# Mutating a minibinder against a DUF4357 domain-containing protein

The target is a DUF4357 domain-containing protein from Pseudomonadota.

Target sequence: MKKQSILHCDIKGLKARGYLVPNGFLVLKGSEAVHAERPSVKKWPWPRNMRQKLLEDGALIDKDVRLEFTEDVEFSSPSAAAAVIHGGHTNGLTAWKDWKGKTLKDMGSV

Starting binder sequence: DEAARIYEEIEQLEDRSGEDAIRYARRLLDRLRRLLDRARRRGADGDEAEDYINYLDFLMDQLQQIIRRLERQ

Folding the sequences together gives this model.
């Protein structure tokens, strides 16, 4: 349980869950992402482009007020996963927390 | 704009291989480290500045993955 603790990310009442994997971060099926994108995607569009790709692939679906993962999706890093969920580049070391509220930064994860 | 050029250069590296690609990727990594250091010293005053720092961290992760792939070949 401690080694593969589920991490969660709460944003605007939406919930996402995932855990670290050897080469990235796995977001679990049923996780939610915000519908709106942060203004910064106009300058740095990777989060918009990745969300669009996942929607086209059917790995995300549009539920009007939120997006939802239809399957587990592996991202290259906790920050990449957080960017998709938040709709803009986000600090993955602080966005993902365990059940005690400790972030990846608090745990000294690299 | 320098970060945008680095992003484009990283994308062009994803399908490349060989020693020249490794050297180029390491030079990009040095450029990116300098950008990130400057951005962190400036601080995250507002949402856009914070998103910029997080974008640079994301580019670092991508480039380091490319370097690991290139070194395995």
């Amino acid at each position: 349980m401690k080694k593969q603790s589920i991490l969660h990310c709460d944003i605007k009442g939406l919930k996402a869950r995932g855990y670290l994997v050897p080469n990235g971060f796995l977001v679990l099926k049923g996780s939610e992402a915000v519908h709106a994108e942060r203004p910064s995607v106009k300058k740095w569009p990777w989060p918009r482009n990745m969300r669009q790709k996942l929607l086209e692939d059917g790995a995300l679906i549009d539920k009007d007020v939120r997006l939802e993962f239809t399957e587990d999706v592996e991202f290259s890093s906790p920050s990449a996963a957080a960017a998709v969920i938040h709709g803009g580049h986000t600090n993955g070391l602080t966005a993902w927390k365990d059940w005690k509220g400790k972030t990846l930064k608090d745990m000294g994860s690299v | 704009d320098e970060a945008a050029r680095i992003y484009e250069e990283i994308e062009q590296l994803e399908d490349r291989s060989g020693e020249d690609a490794i050297r180029y990727a390491r030079r990009l990594l040095d450029r990116l480290r300098r950008l990130l250091d400057r951005a962190r010293r400036r601080g995250a005053d507002g949402d856009e500045a914070e998103d910029y720092i997080n974008y640079l961290d994301f580019l670092m992760d991508q480039l380091q993955q490319i370097i690991r792939r290139l070194e395995r070949q």

All structures and binding effects described here are computed, not measured.

## Step 1: D61P

Asp61, on helix 3 of the binder, rests against the target's Ser77 and hydrogen-bonds to it. With proline there, the binder is predicted to bind worse, so the starting sequence remains the working design. No reliable complex emerges, probably because proline both disturbs the helix and removes the hydrogen bond.

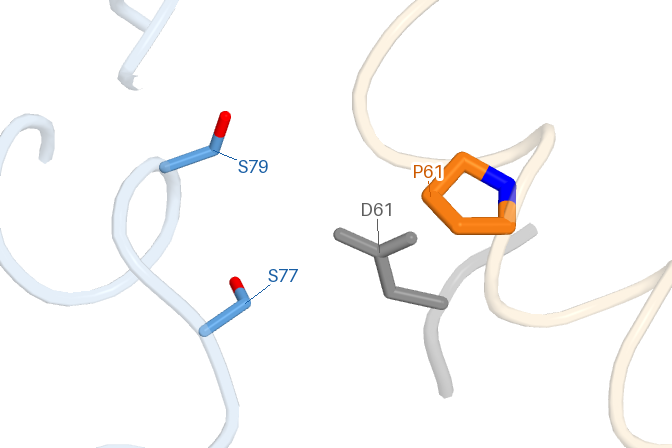
D61P near target Ser77 and Ser79, with the old side chain gray, the new one orange and target residues blue. The close-ups each come from a single predicted structure, whose polar contacts are dashed; only those that persist from model to model count as bonds in the text.

## Step 2: Y55W and Q65F

On helix 3, Tyr55 lies against target Trp44 and His89, while Gln65 hydrogen-bonds to the backbone of target Ser76. Predicted affinity increases, and both mutations enter the working design. Trp55 keeps the same partners, whereas Phe65 reaches target Leu20, Asn23, Gly24, Ser77, Pro78 and Val110. Binder Asp57 and Arg72 gain hydrogen bonds to target Asn91 and the Pro22 backbone, respectively. Burying the phenyl ring plausibly helps, although this step cannot apportion credit.

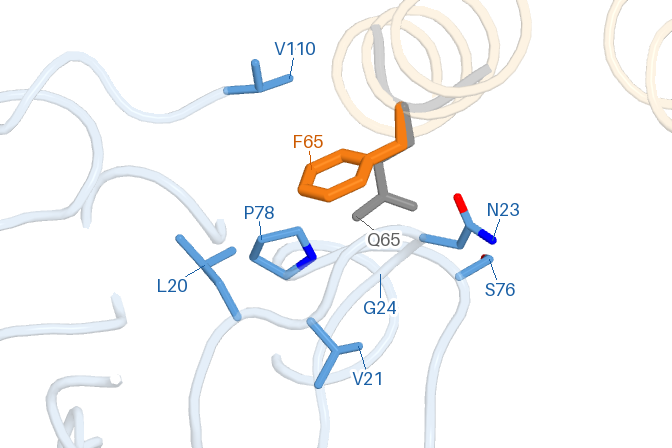
Q65F near target Leu20, Asn23, Pro78 and Val110, with the old binder superimposed on the new pose.

## Step 3: D51V

Asp51 of helix 3 forms a salt bridge with target Arg38, hydrogen-bonds to Ser40 and touches Trp44. Valine is computed to be strongly unfavorable and is discarded. It still meets Ser40 and Trp44, suggesting that the polar interactions are what make aspartate valuable.

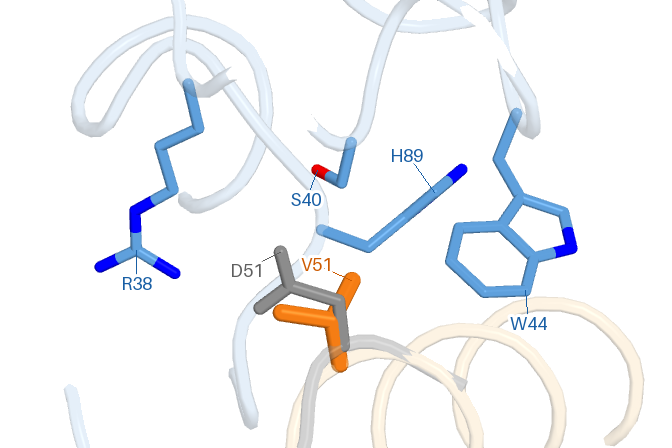
D51V among target Arg38, Ser40, Trp44 and His89.

## Step 4: Q62N

In the working design, Gln62 on helix 3 hydrogen-bonds to target Ser76 and Ser77. The asparagine variant is superior by the score and is carried forward. These bonds persist, binder Phe65 adds target Pro22, and binder Asp57 loses its packing against target Asn91. The shorter amide may hold the serines with less loss of flexibility.

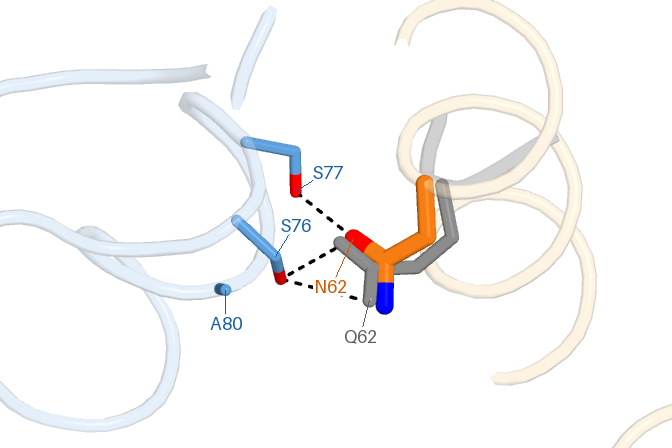
Q62N beside target Ser76, Ser77 and Ala80.

## Step 5: Y7F and N54Q

Tyr7 on helix 1 touches target Trp46; Asn54 on helix 3 contacts target His89 and Thr90, hydrogen-bonding to the His89 backbone. Predicted affinity is far lower, and the pair is dropped. Without a dependable model of the complex, neither mutation can be singled out.

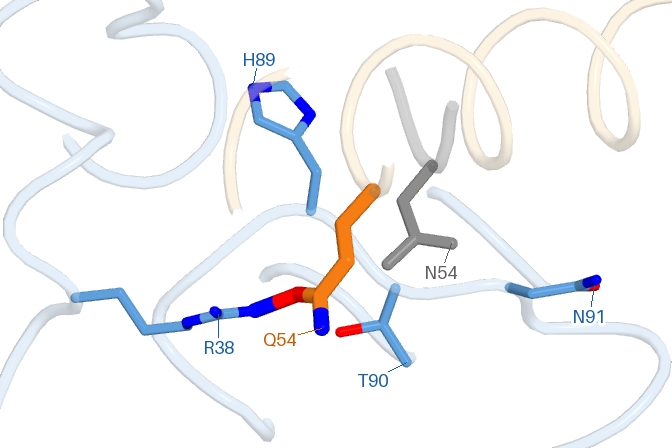
N54Q near target Arg38, His89, Thr90 and Asn91.

## Step 6: F65V

Binder Phe65 covers target Pro22, Asn23, Gly24, Ser77 and Pro78. Predicted affinity decreases sharply with valine, so phenylalanine stays. Val65 only grazes target Ser76, and binder Phe58 and Asp61 lose contacts with target Ser79. Valine appears too small to span this patch.

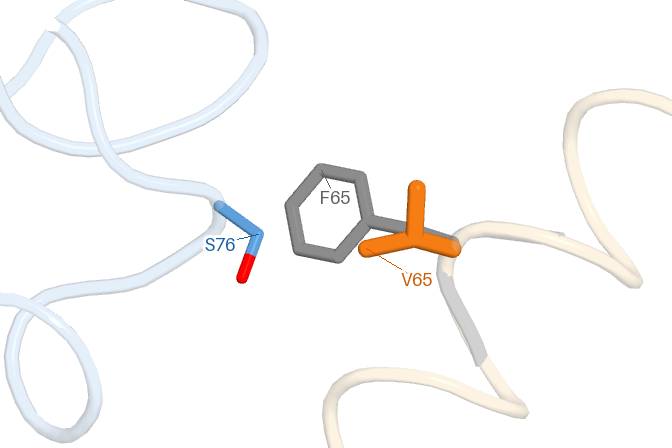
F65V near target Ser76, with the old binder superimposed on the new pose.

## Step 7: Y7W and Y52W

Binder Tyr7 leans on target Trp46, and Tyr52 of helix 3 on target Trp44. The double mutant is predicted to bind much worse and is set aside. Each tryptophan keeps its predecessor's partner, so the contacts leave the loss unexplained.

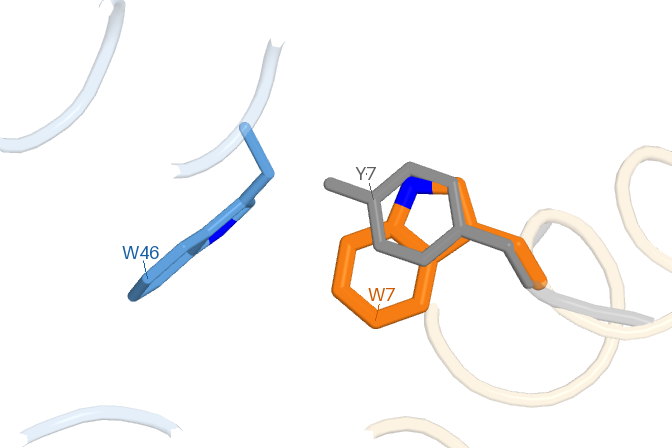
Y7W beside target Trp46.

## Step 8: D47L and D61K

Asp47, early in helix 3, brushes target Arg38; binder Asp61 now contacts target Ser77 and hydrogen-bonds to Ser79. Together the mutations are computed to be highly unfavorable, and neither is kept. The binder cannot be placed reliably. Lysine may suit the serines poorly because it cannot accept hydrogen bonds, but D47L could also contribute.

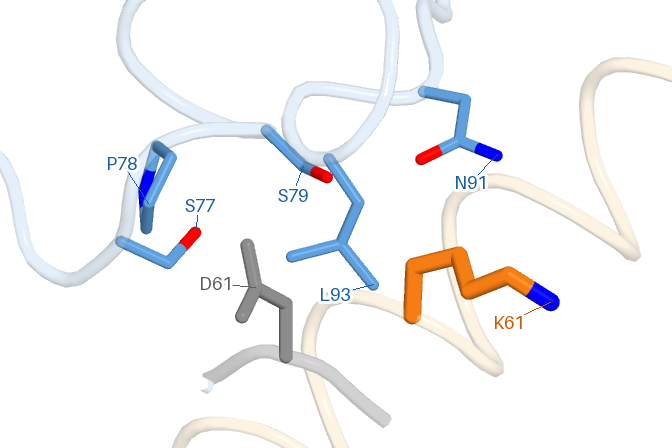
D61K near target Ser77, Ser79, Asn91 and Leu93.

## Step 9: R72H

At the end of helix 3, Arg72 lies on target Pro22 and hydrogen-bonds to its backbone and to Asn23. Histidine is inferior by the score and is not adopted. It makes no lasting target contact, presumably lacking arginine's reach.

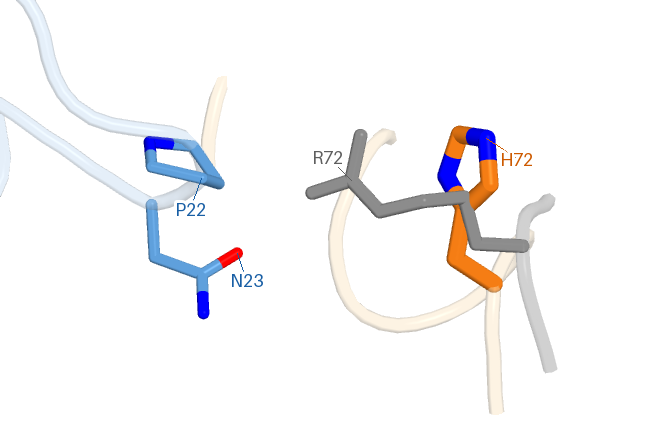
R72H near target Pro22 and Asn23.

## Step 10: E48L and F65N

Glu48 of helix 3 forms a salt bridge with target Lys43 and touches Trp44, while binder Phe65 occupies the patch around target Pro78. Predicted affinity decreases greatly, leaving the working design unchanged. Leu48 contacts target Ser40, Lys43 and Trp44 without pairing charges, and Asn65 only hydrogen-bonds to the target's Ser76 backbone. The lost salt bridge, the lost ring or both may be responsible.

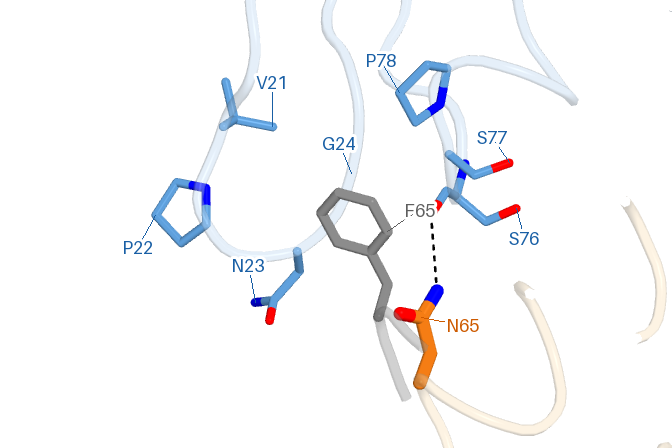
F65N near target Pro22, Asn23, Ser76 and Pro78.

## Step 11: Y52L

Binder Tyr52 sits against target Trp44. The leucine variant is predicted to bind far worse and is rejected. It yields no trustworthy bound structure; a branched side chain may be a poor substitute for a flat ring against the indole.

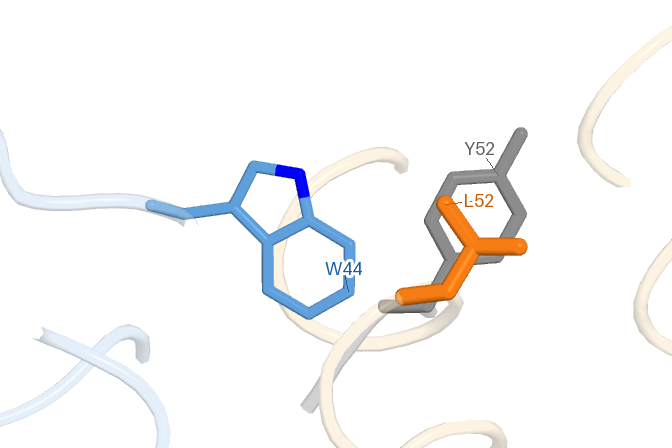
Y52L beside target Trp44.

## Step 12: F58W and R72H

Midway along helix 3, Phe58 contacts target Trp46, Ser79, Ala80 and His89; binder Arg72 holds target Pro22 and Asn23. This pair is far inferior by the score and is dropped. Trp58 misses Ala80, His72 disengages, and binder Tyr7 and Phe65 lose target Trp46 and Pro22, respectively. The penalty exceeds that of R72H alone, suggesting that tryptophan is too bulky here.

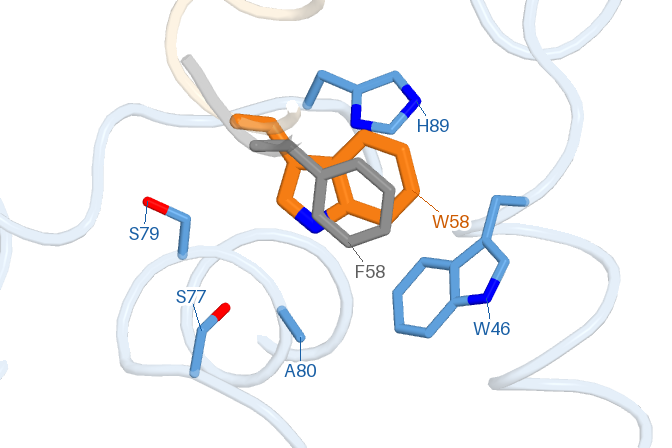
F58W among target Trp46, Ser79, Ala80 and His89.

## Step 13: D57Q

Asp57 on helix 3 makes only glancing contact with target Ser79 and Asn91. Predicted affinity is higher with glutamine, which joins the working design. Gln57 rests on Asn91, perhaps helped by its greater length and neutrality. Binder Asp61 gains target Leu93 but gives up Ser77 and its bond to the Ser79 backbone, and binder Tyr7 loosens from target Trp46.

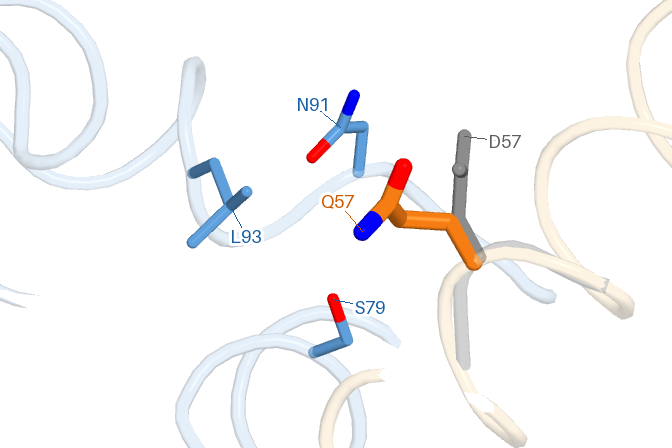
D57Q near target Ser79, Asn91 and Leu93.

## Step 14: N54D

Binder Asn54 hydrogen-bonds to the backbone of target His89 and touches Thr90. Aspartate is computed to be very unfavorable, so asparagine remains. Asp54 keeps both neighbors but loses the bond, which suggests that the site needs a hydrogen-bond donor.

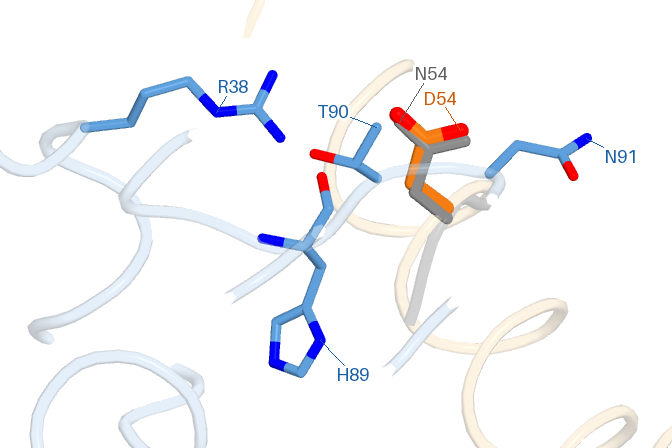
N54D near target Arg38, His89, Thr90 and Asn91.

## Step 15: D47P

Binder Asp47 has only marginal contact with target Arg38. Predicted affinity is essentially unchanged, and the working design keeps aspartate. Pro47 has no persistent target partner, and is probably tolerated because it lies near the start of the helix.

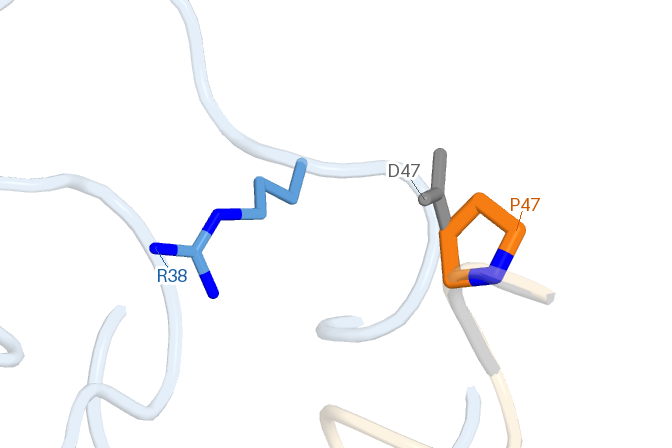
D47P near target Arg38.

## Step 16: Y52I

Isoleucine replaces binder Tyr52, a partner of target Trp44. Predicted affinity is much lower, and tyrosine is retained. Ile52 still touches Trp44, but binder Glu48 no longer does, and binder Asp51 loses its bonds to target Arg38 and Ser40. The tyrosine ring may therefore help position its neighbors.

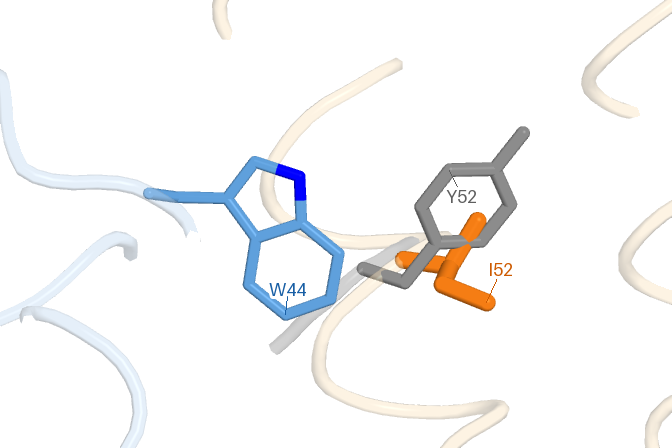
Y52I beside target Trp44.

## Step 17: N62T

Binder Asn62 hydrogen-bonds to target Ser76 and Ser77. The threonine variant is predicted to bind worse and is not kept. Thr62 bonds only to Ser77, apparently too short to bridge the serines as either amide does.

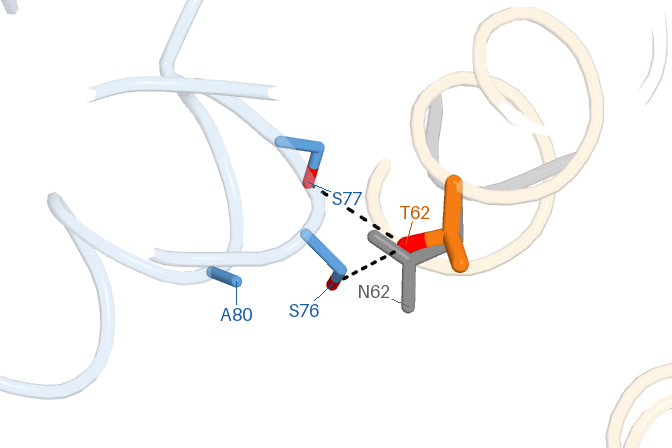
N62T beside target Ser76, Ser77 and Ala80.

## Step 18: R40L and F65S

Arg40 on helix 2 skims target Asn91, while binder Phe65 covers the target patch that includes Pro22, Pro78 and Val110. Predicted affinity decreases steeply, and both mutations are discarded. Leu40 makes no stable contact, and Ser65 merely hydrogen-bonds to the target's Ser76 backbone. Given F65V, the missing ring is the likelier cause.

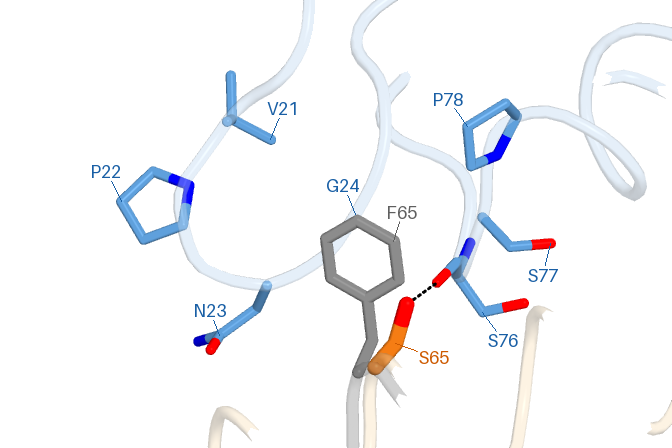
F65S near target Pro22, Asn23, Ser76 and Pro78.

## Step 19: Y7F and W55Y

Binder Tyr7 now scarcely reaches target Trp46, and binder Trp55 lies against target Trp44 and His89. The pair is computed to be favorable and is adopted. Phe7 settles against Trp46, the restored Tyr55 keeps the same partners, and binder Arg68 gains target Val110. Neither mutation is isolated, but the result hints that N54Q drives the loss in step 5, and Q65F the gain in step 2.

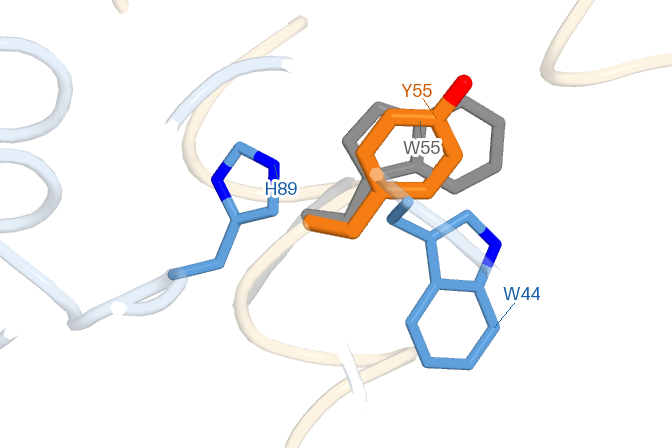
W55Y beside target Trp44 and His89.

## The final design and what the target favors

The best design carries Y7F, D57Q, Q62N and Q65F. It is predicted to bind far better than the starting binder, with a confidently modelled interface.

Final binder sequence: DEAARIFEEIEQLEDRSGEDAIRYARRLLDRLRRLLDRARRRGADGDEAEDYINYLQFLMDNLQFIIRRLERQ

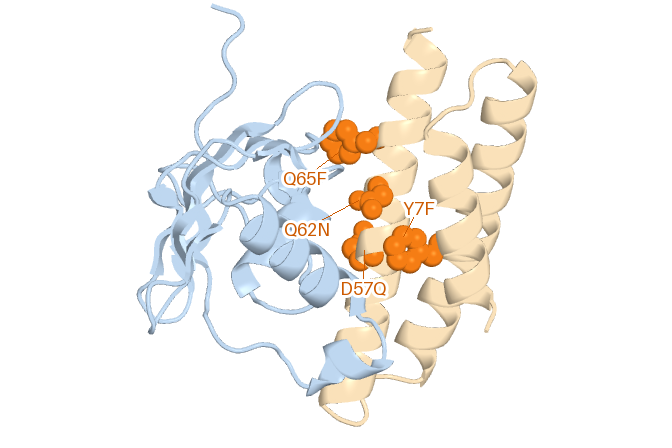
The final complex, with the target pale blue, the binder pale orange and side chains that differ from the start as orange spheres.

The predictions favor an interface carried by helix 3, with aromatic side chains along its face. Binder Tyr52 and Tyr55 meet target Trp44, binder Phe58 fits among target Trp46, Ala80 and His89, and binder Phe65 covers the patch around target Pro78. From helix 1, Phe7 adds contact with target Trp46.

The favored polar residues match their partners in length and chemistry: aspartate at binder position 51 for target Arg38 and Ser40, asparagine at 54 for the His89 backbone, asparagine at 62 for Ser76 and Ser77, and arginine at 72 for Pro22 and Asn23. Glutamine is preferred to aspartate at 57, although its Asn91 contact is not evident in the final model. Binder Glu48 and Asp61 seem worth keeping, on less direct evidence.

The predictions argue against aliphatic residues at binder position 52, small residues at 65, proline in mid-helix and probably tryptophan at 58. They also disfavor mutations that preserve packing while sacrificing a salt bridge or hydrogen bond, as at positions 51 and 54.